# Refining a nanobody against a helical *Raineyella* domain

The surface this nanobody covers is mostly helical, with hydrophobic side chains bordered by polar and charged ones and a little loop at its edges. It belongs to a protein-tyrosine-phosphatase-like N-terminal domain-containing protein from *Raineyella*.

Target sequence: MDAERDRLISQIVRELTPGYRGVFDPDQIATVVNDAWDLLEHHSTINSYLPNLVTRRAREQLAALTAV

Starting nanobody: DVQLVESGGGLVNPGGSLRLSCAASGRRSSFLGSGWFRQAPGKEREFVVAIYLNGRTRDAVSLEGRFTISRDNAKNTVYLQINSLRPEDTAVYYCASATVVTGDGRHLLEDADYWGQGTLVTVSS

The predicted pose of the binder on its target:
């Protein structure tokens, strides 16, 4: 379970990183992704969509941080 | 579990300076945002300054740049440098840190997850 989460989080971070080159490094993106995962895991009754929901949430959080 | 502990408050003369510290206990590598708020007696808590994951900062315009935030990631500590202190700066200063930011053009720390107990700054008259 934790190994699968780690693999999926790494994949999400790799997908997000090119769009934020020079703005966020991968470790910063991973922080945002892990926080989104922790939040959504506690609220989801259908976990099959969790990686997609985490990715969307992480994009929203990264966008908010760049607007400051 | 994360706890934030402020320190560095005290009595200061007008025109003086103070540096406040906010140390995070527990091992969290970073927050999406951290910042300082203050509350004077009889007033609502107000935003002072924030620093975000990417190192950018935002301060309250009414404070005229007298408040500067910085961060030492190795120590999990956020600092508030207060310069040119005035009697109206007398307040309890709180640090806050967030794992979720709320984006609508404000300071983004409305729903900060963690808050310190506060440290009192008194500027004598």
């Amino acid at each position: 379970m934790d190994a699968e989460r780690d693999r999926l989080i790494s994949q999400i971070v790799r997908e997000l990183t090119p769009g934020y080159r020079g703005v966020f490094d991968p470790d910063q993106i991973a922080t945002v992704v892990n926080d989104a995962w922790d939040l959504l895991e506690h609220h989801s009754t259908i976990n099959s969509y969790l990686p997609n929901l985490v990715t969307r949430r992480a994009r929203e959080q990264l966008a908010a941080l760049t607007a400051v | 579990d994360v706890q934030l502990v402020e320190s560095g408050g005290g009595l200061v003369n007008p025109g003086g300076s103070l540096r406040l510290s906010c140390a995070a206990s527990g091992r969290r590598s970073s927050f999406l945002g951290s910042g300082w708020f203050r509350q004077a007696p009889g007033k609502e808590r107000e935003f002072v300054v924030a620093i975000y994951l990417n190192g950018r900062t935002r301060d309250a315009v009414s404070l005229e740049g007298r408040f500067t935030i910085s961060r030492d990631n190795a120590k999990n500590t956020v600092y508030l440098q207060i310069n040119s202190l005035r009697p109206e700066d007398t307040a309890v200063y709180y640090c806050a840190s967030a794992t979720v930011v709320t984006g609508d053009g404000r300071h983004l720390l409305e729903d900060a997850d963690y808050w310190g107990q506060g440290t009192l700054v008194t500027v004598s008259s």

All structures here are computed, and each substitution's effect is inferred from how a prediction rates the interface, not from measurement. Residues are numbered sequentially along each chain, without an antibody numbering scheme. Each step alters the current lead, the best design so far.

## Step 1: L32F

Leu32, in the binder's CDR1, rests against target Val32. For the L32F variant, we'd expect binding to be far weaker than the starting design's, so leucine stays. The complex no longer has a reliable predicted arrangement. A rigid aromatic ring may be too bulky for this spot.

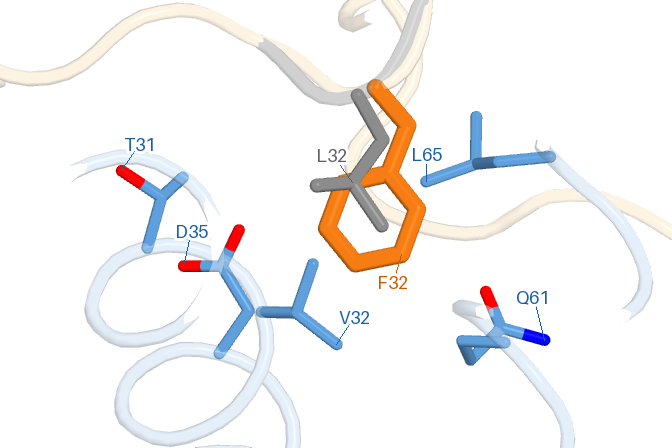
L32F near target Thr31, Val32, Asp35, Gln61 and Leu65, with the old side chain gray, the new one orange and target residues blue. These views use one predicted model apiece and draw its polar contacts as dashes; a bond that most other predictions lack is treated as absent in the text.

## Step 2: V100S

The binder's Val100, in CDR3, only grazes target Arg57 and Gln61. As far as predicted binding goes, V100S is beneficial, and it becomes the current lead. Serine also just brushes these residues, and binder Arg56 loses its hydrogen bond to the target's Val68 backbone, so the contacts don't explain the gain. Removing valine's branching might ease the loop.

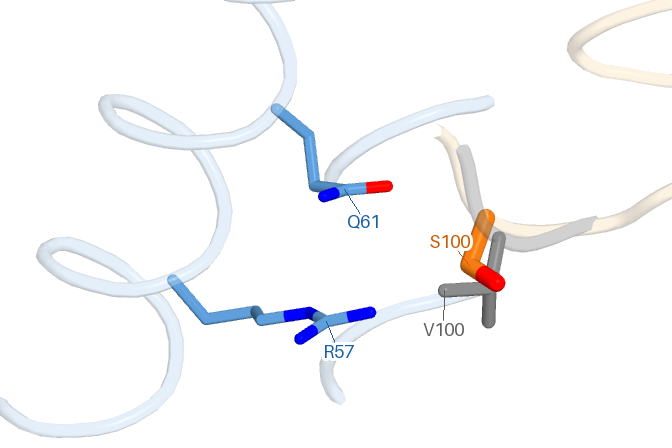
V100S beside target Arg57 and Gln61.

## Step 3: T99L

Binder Thr99, in CDR3, lies against target Asp35. After T99L, the binder is predicted to hold on more loosely than the current lead, so threonine stays. Leucine still meets Asp35, but binder Tyr52 and Asn54 part from target Leu65 and Phe24, respectively. New CDR1 contacts are mixed, including a salt bridge and a pairing of like charges. A larger, nonpolar side chain probably suits the carboxylate poorly.

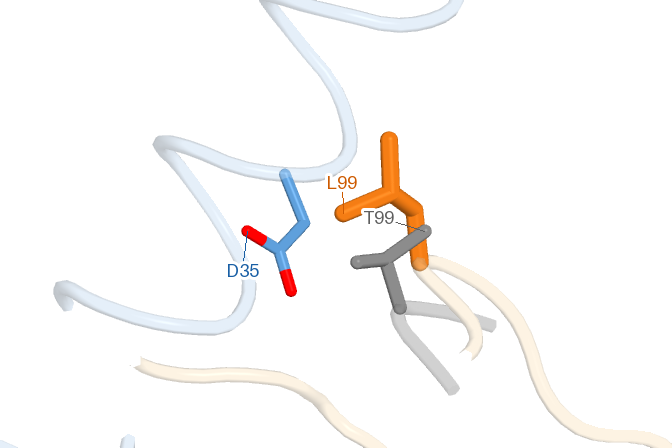
T99L beside target Asp35.

## Step 4: G105S

The binder's Gly105, in CDR3, skims target Val68. Modelling G105S suggests essentially unchanged binding, and it is not kept. Serine finds no lasting partner, and a new salt bridge from binder Arg28 to target Asp38 brings no net gain. Position 105 seems peripheral.

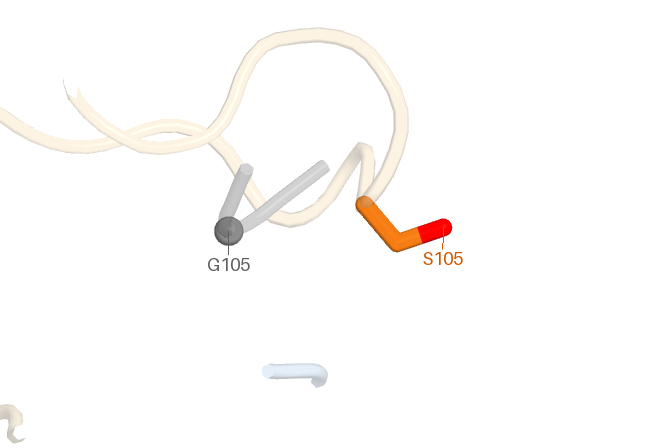
G105S with the old binder laid onto the new pose and no target residue close enough to draw.

## Step 5: R58K

In the current lead, CDR2's Arg58 leans on target Val68 and hydrogen-bonds to its backbone. We'd expect the R58K variant to bind on par with the lead, so arginine stays. Lysine lets go of the target, while binder Arg56 takes up the backbone bond and binder Leu108 meets Val68. These neighbours may compensate.

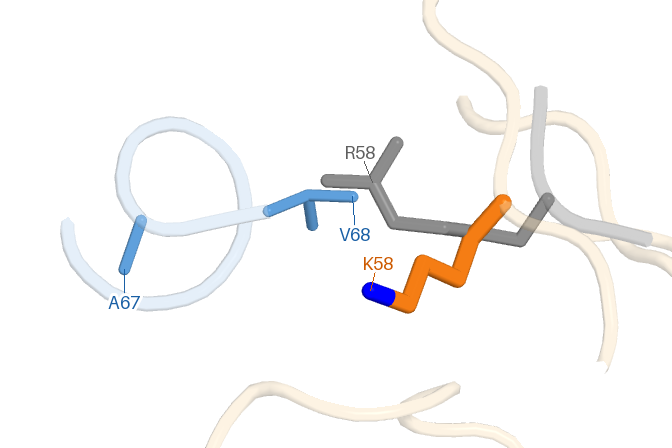
R58K near target Ala67 and Val68.

## Step 6: V101E

Binder Val101, in CDR3, nestles against target Gln61, Ala64 and Leu65, with a backbone hydrogen bond to Gln61. For predicted binding, V101E is severely detrimental and is dropped. Glutamate retains only a glancing touch on Gln61, and binder Tyr52 loses target Leu65. The likely problem is the cost of stripping water from a charge on a largely hydrophobic patch.

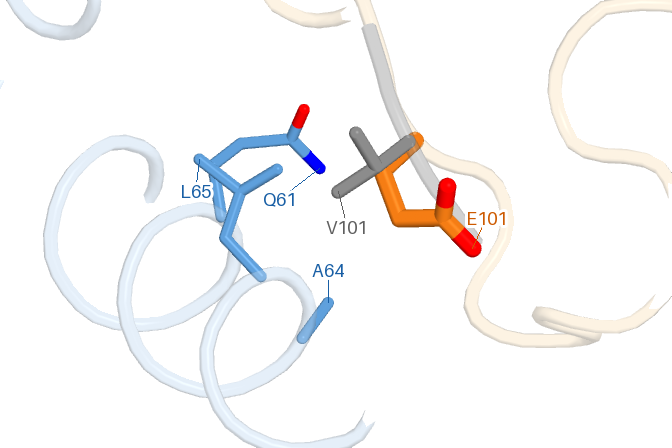
V101E near target Gln61, Ala64 and Leu65.

## Step 7: N54Q

The binder's Asn54, in CDR2, touches target Phe24 and hydrogen-bonds to the backbone of target Leu65. After N54Q, the modelled binder holds on more tightly, making this the current lead. Glutamine keeps those interactions and also packs against Leu65, while binder Arg56 and Leu108 engage target Val68. The extra methylene plausibly adds hydrophobic contact without sacrificing the amide.

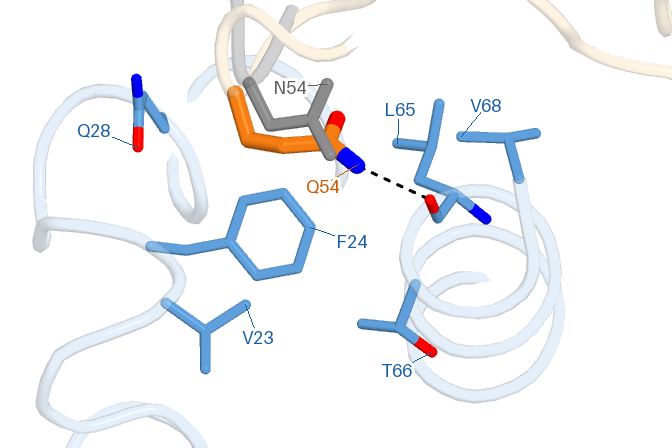
N54Q among target Val23, Phe24, Gln28, Leu65, Thr66 and Val68.

## Step 8: T99L

In the lead that now carries Gln54, binder Thr99 still sits against target Asp35. The calculation for T99L suggests poorer binding, and threonine is retained. Leucine touches Asp35, but binder Ser30 loses its hydrogen bond to target Thr31. The penalty recurs with different knock-on changes, which points to the mismatch at position 99 itself.

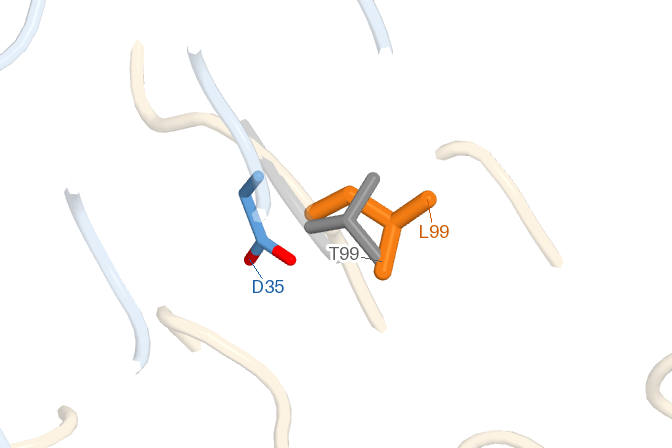
T99L in the Gln54 design, beside target Asp35.

## Step 9: R56K

Binder Arg56, in CDR2, hydrogen-bonds to the backbone of target Thr66 and Val68 and lies along Val68. For R56K, we'd expect binding to match the current lead's, and arginine stays. Lysine preserves the Val68 interactions but gives up Thr66. Either long, basic side chain apparently serves this end of the target.

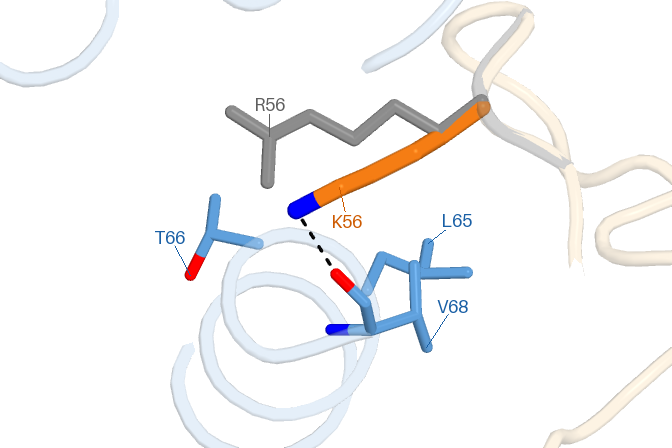
R56K near target Leu65, Thr66 and Val68.

## Step 10: S100L

In the current lead, binder Ser100 hydrogen-bonds to target Arg57. As far as computed binding goes, S100L is neutral and is not adopted. Leucine trades that bond for packing against target Leu39 and Gln61, and binder Leu108 reaches target Leu65. Polarity thus seems optional here, and valine's drawback may have been its branching next to the backbone.

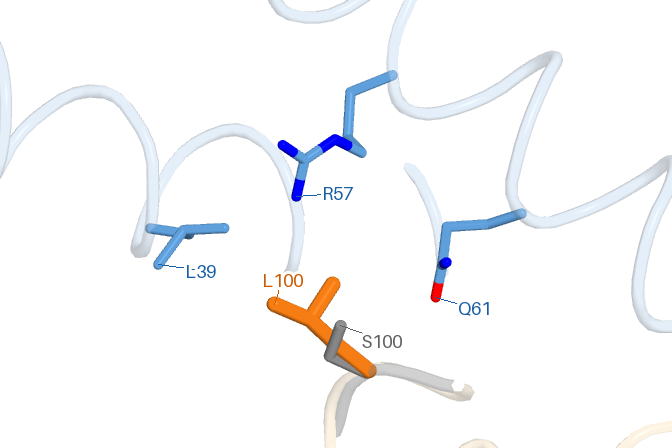
S100L among target Leu39, Arg57 and Gln61.

## Step 11: S30K

The binder's Ser30, in CDR1, hydrogen-bonds to target Thr31. After S30K, the binder is predicted to hold on about as tightly as the current lead, so serine stays. Lysine merely grazes Thr31, and binder Leu108 slips off target Val68. The hydrogen bond is probably worth little, perhaps because water can replace it.

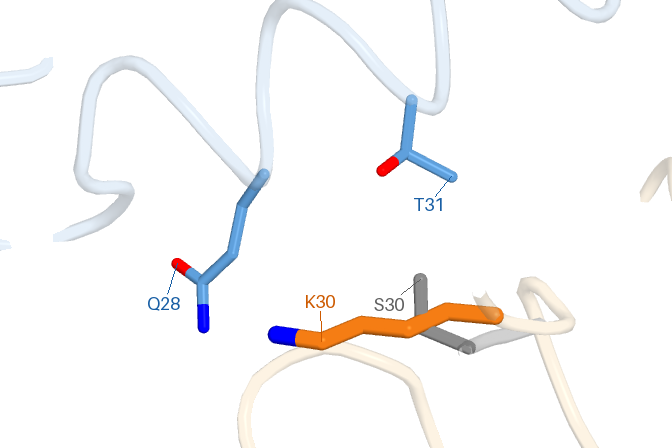
S30K near target Gln28 and Thr31.

## Step 12: L108V

Binder Leu108, in CDR3, covers target Ala64 and Val68. Evaluating L108V suggests no real change in predicted binding, and leucine is kept. The shorter valine makes no consistent contact with the target, so this packing appears dispensable.

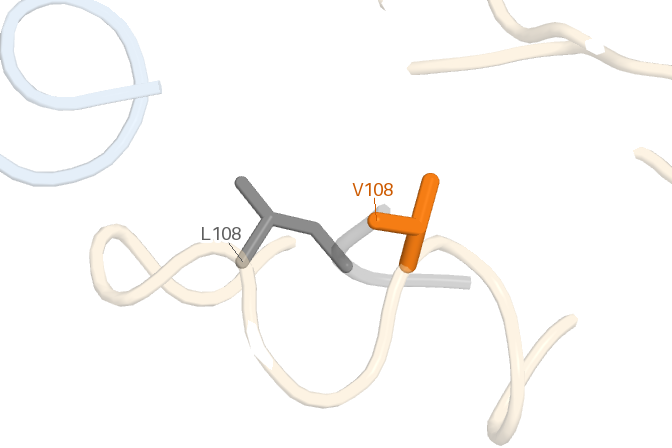
L108V with the old binder laid onto the new pose and no target residue near enough to draw.

## Step 13: R28H

The binder's Arg28, in CDR1, forms a salt bridge with target Asp35. For the R28H variant, we'd expect stronger binding, and it becomes the current lead. Histidine has no stable target contact, but neighbouring binder Arg27 takes over the salt bridge, while binder Ser30 loses its bond to target Thr31. Arg27 may be the better-placed partner, though the contacts alone don't establish that.

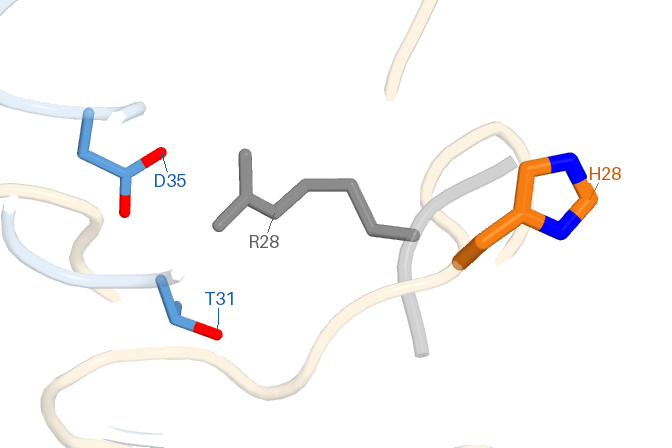
R28H near target Thr31 and Asp35.

## Step 14: T99I

Binder Thr99 packs against target Asp35, which now pairs with binder Arg27. In terms of predicted binding, T99I is detrimental, so threonine remains. Isoleucine only brushes target Asp35 and Gln61. It shares threonine's branching, so the missing hydroxyl or the added bulk is the likelier cause, as with leucine.

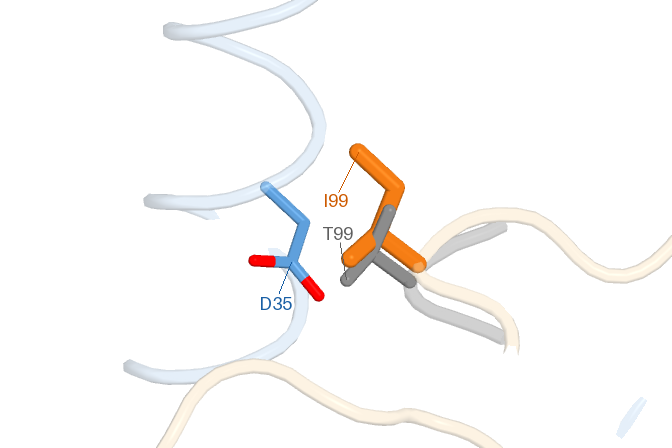
T99I beside target Asp35.

## Step 15: Q54Y

Binder Gln54 contacts target Phe24 and Leu65 and hydrogen-bonds to the latter's backbone. After Q54Y, the modelled grip is far looser than the current lead's, and glutamine stays. Tyrosine keeps only Phe24. Binder Leu32 and Tyr52 lose target Gln61 and Leu65, respectively, and binder Leu53 loses its backbone bond to target Gln28. The ring probably displaces the loop and cannot mimic the amide of asparagine or glutamine.

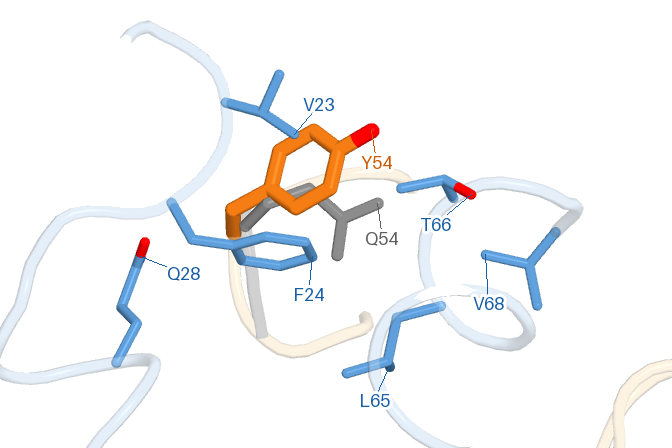
Q54Y among target Val23, Phe24, Gln28, Leu65, Thr66 and Val68.

## Step 16: L32V

In the current lead, binder Leu32 touches target Val32 and Gln61. The prediction for L32V suggests poorer binding, so it is set aside. Valine contacts target Leu65 instead, and binder Gln54 stops packing there. At target Asp35, binder Thr99 swaps packing for a hydrogen bond and binder Arg27's salt bridge disappears. Valine's shorter, differently branched shape seems to reseat the binder.

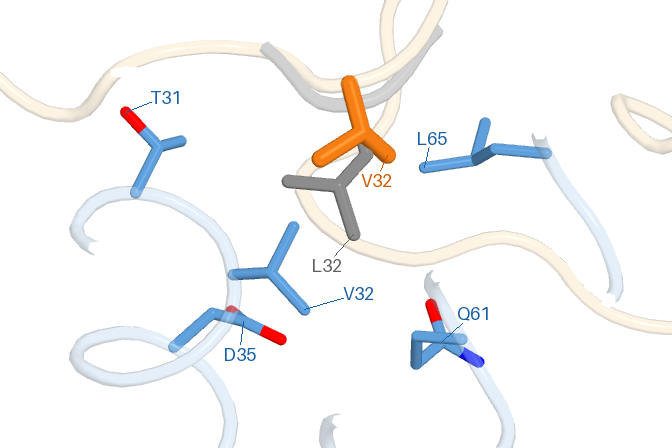
L32V near target Thr31, Val32, Asp35, Gln61 and Leu65.

## Step 17: S29N

The binder's Ser29, in CDR1, makes only passing contact with target Thr31. We'd expect the S29N variant to bind on par with the current lead, and serine stays. Asparagine is equally aloof from Thr31, consistent with a position on the rim.

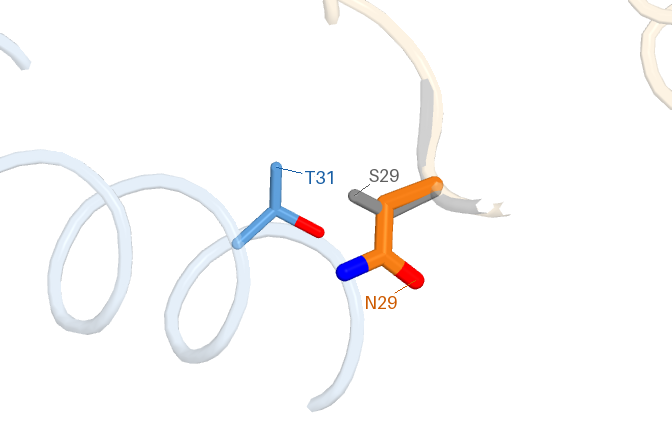
S29N beside target Thr31.

## Step 18: L32I

Here binder Leu32, lying against target Val32 and Gln61, becomes its isomer isoleucine. For predicted binding, L32I is strongly detrimental, and leucine stays. Like valine, isoleucine shifts to target Leu65, with the same loss of binder Arg27's salt bridge and binder Gln54's packing on Leu65. Because size and hydrophobicity hardly change, shape is the likely cause, although the contacts don't show why isoleucine costs more than valine.

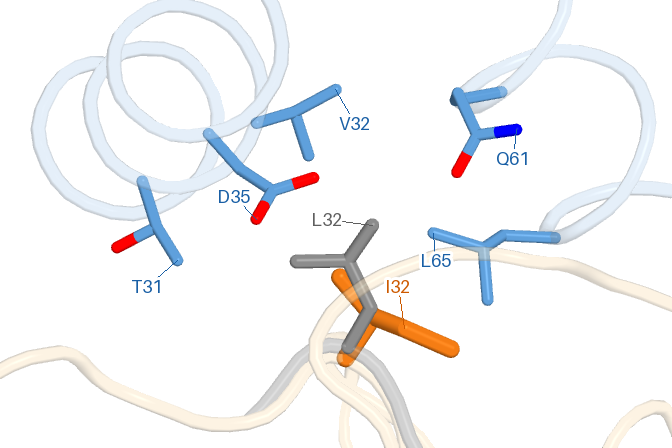
L32I near target Thr31, Val32, Asp35, Gln61 and Leu65.

## Step 19: S30T

Binder Ser30 now only skims target Thr31. After S30T, the binder is predicted to hold on about as tightly as the current lead, so the substitution is not kept. Threonine's contact is just as faint, and binder Leu32 loses target Gln61 without evident cost. As with lysine, position 30 appears tolerant.

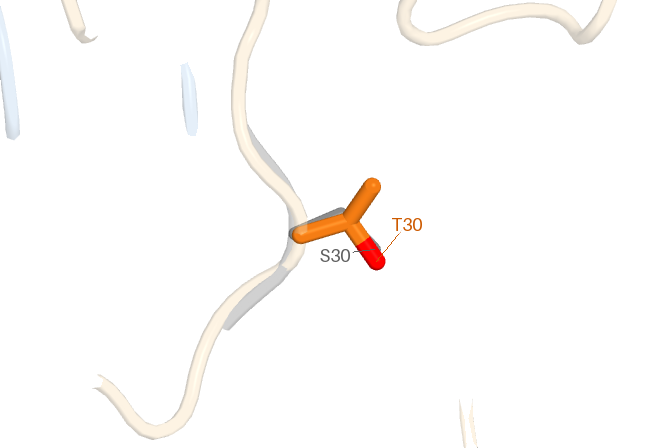
S30T, with no target residue close enough to draw.

## The resulting design

The best design carries R28H+N54Q+V100S. Its interface is confidently modelled, and it is predicted to bind far better than the starting nanobody.

Final sequence: DVQLVESGGGLVNPGGSLRLSCAASGRHSSFLGSGWFRQAPGKEREFVVAIYLQGRTRDAVSLEGRFTISRDNAKNTVYLQINSLRPEDTAVYYCASATSVTGDGRHLLEDADYWGQGTLVTVSS

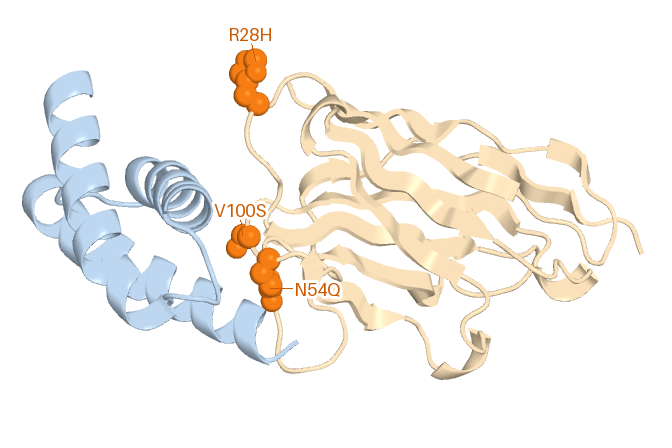
The whole final complex, with the target pale blue, the binder pale orange and side chains that differ from the start as orange spheres.

## What this target wants from a binder

The predictions favor closely fitted cover for the target's hydrophobic patch. Binder position 32 wants leucine against target Val32 and Gln61, in preference to an aromatic or beta-branched residue. Binder Val101 suits target Leu65, with a backbone bond to Gln61, and glutamate there is strongly disfavored. At binder position 54, glutamine does best, spanning target Phe24 and Leu65 with a flexible amide; tyrosine is one to avoid. Binder Tyr52 and Leu53 also cover this patch, though neither was varied.

Around target Asp35, the predictions favor small, polar threonine at binder position 99 over leucine or isoleucine, and a salt bridge from binder Arg27 with histidine at 28. Binder position 100 does better with serine than valine, and accepts leucine as well.

The rim is more forgiving. Binder positions 56 and 58, near target Val68, take arginine or lysine, and the substitutions tried at binder positions 29, 30, 105 and 108 leave predicted binding about the same.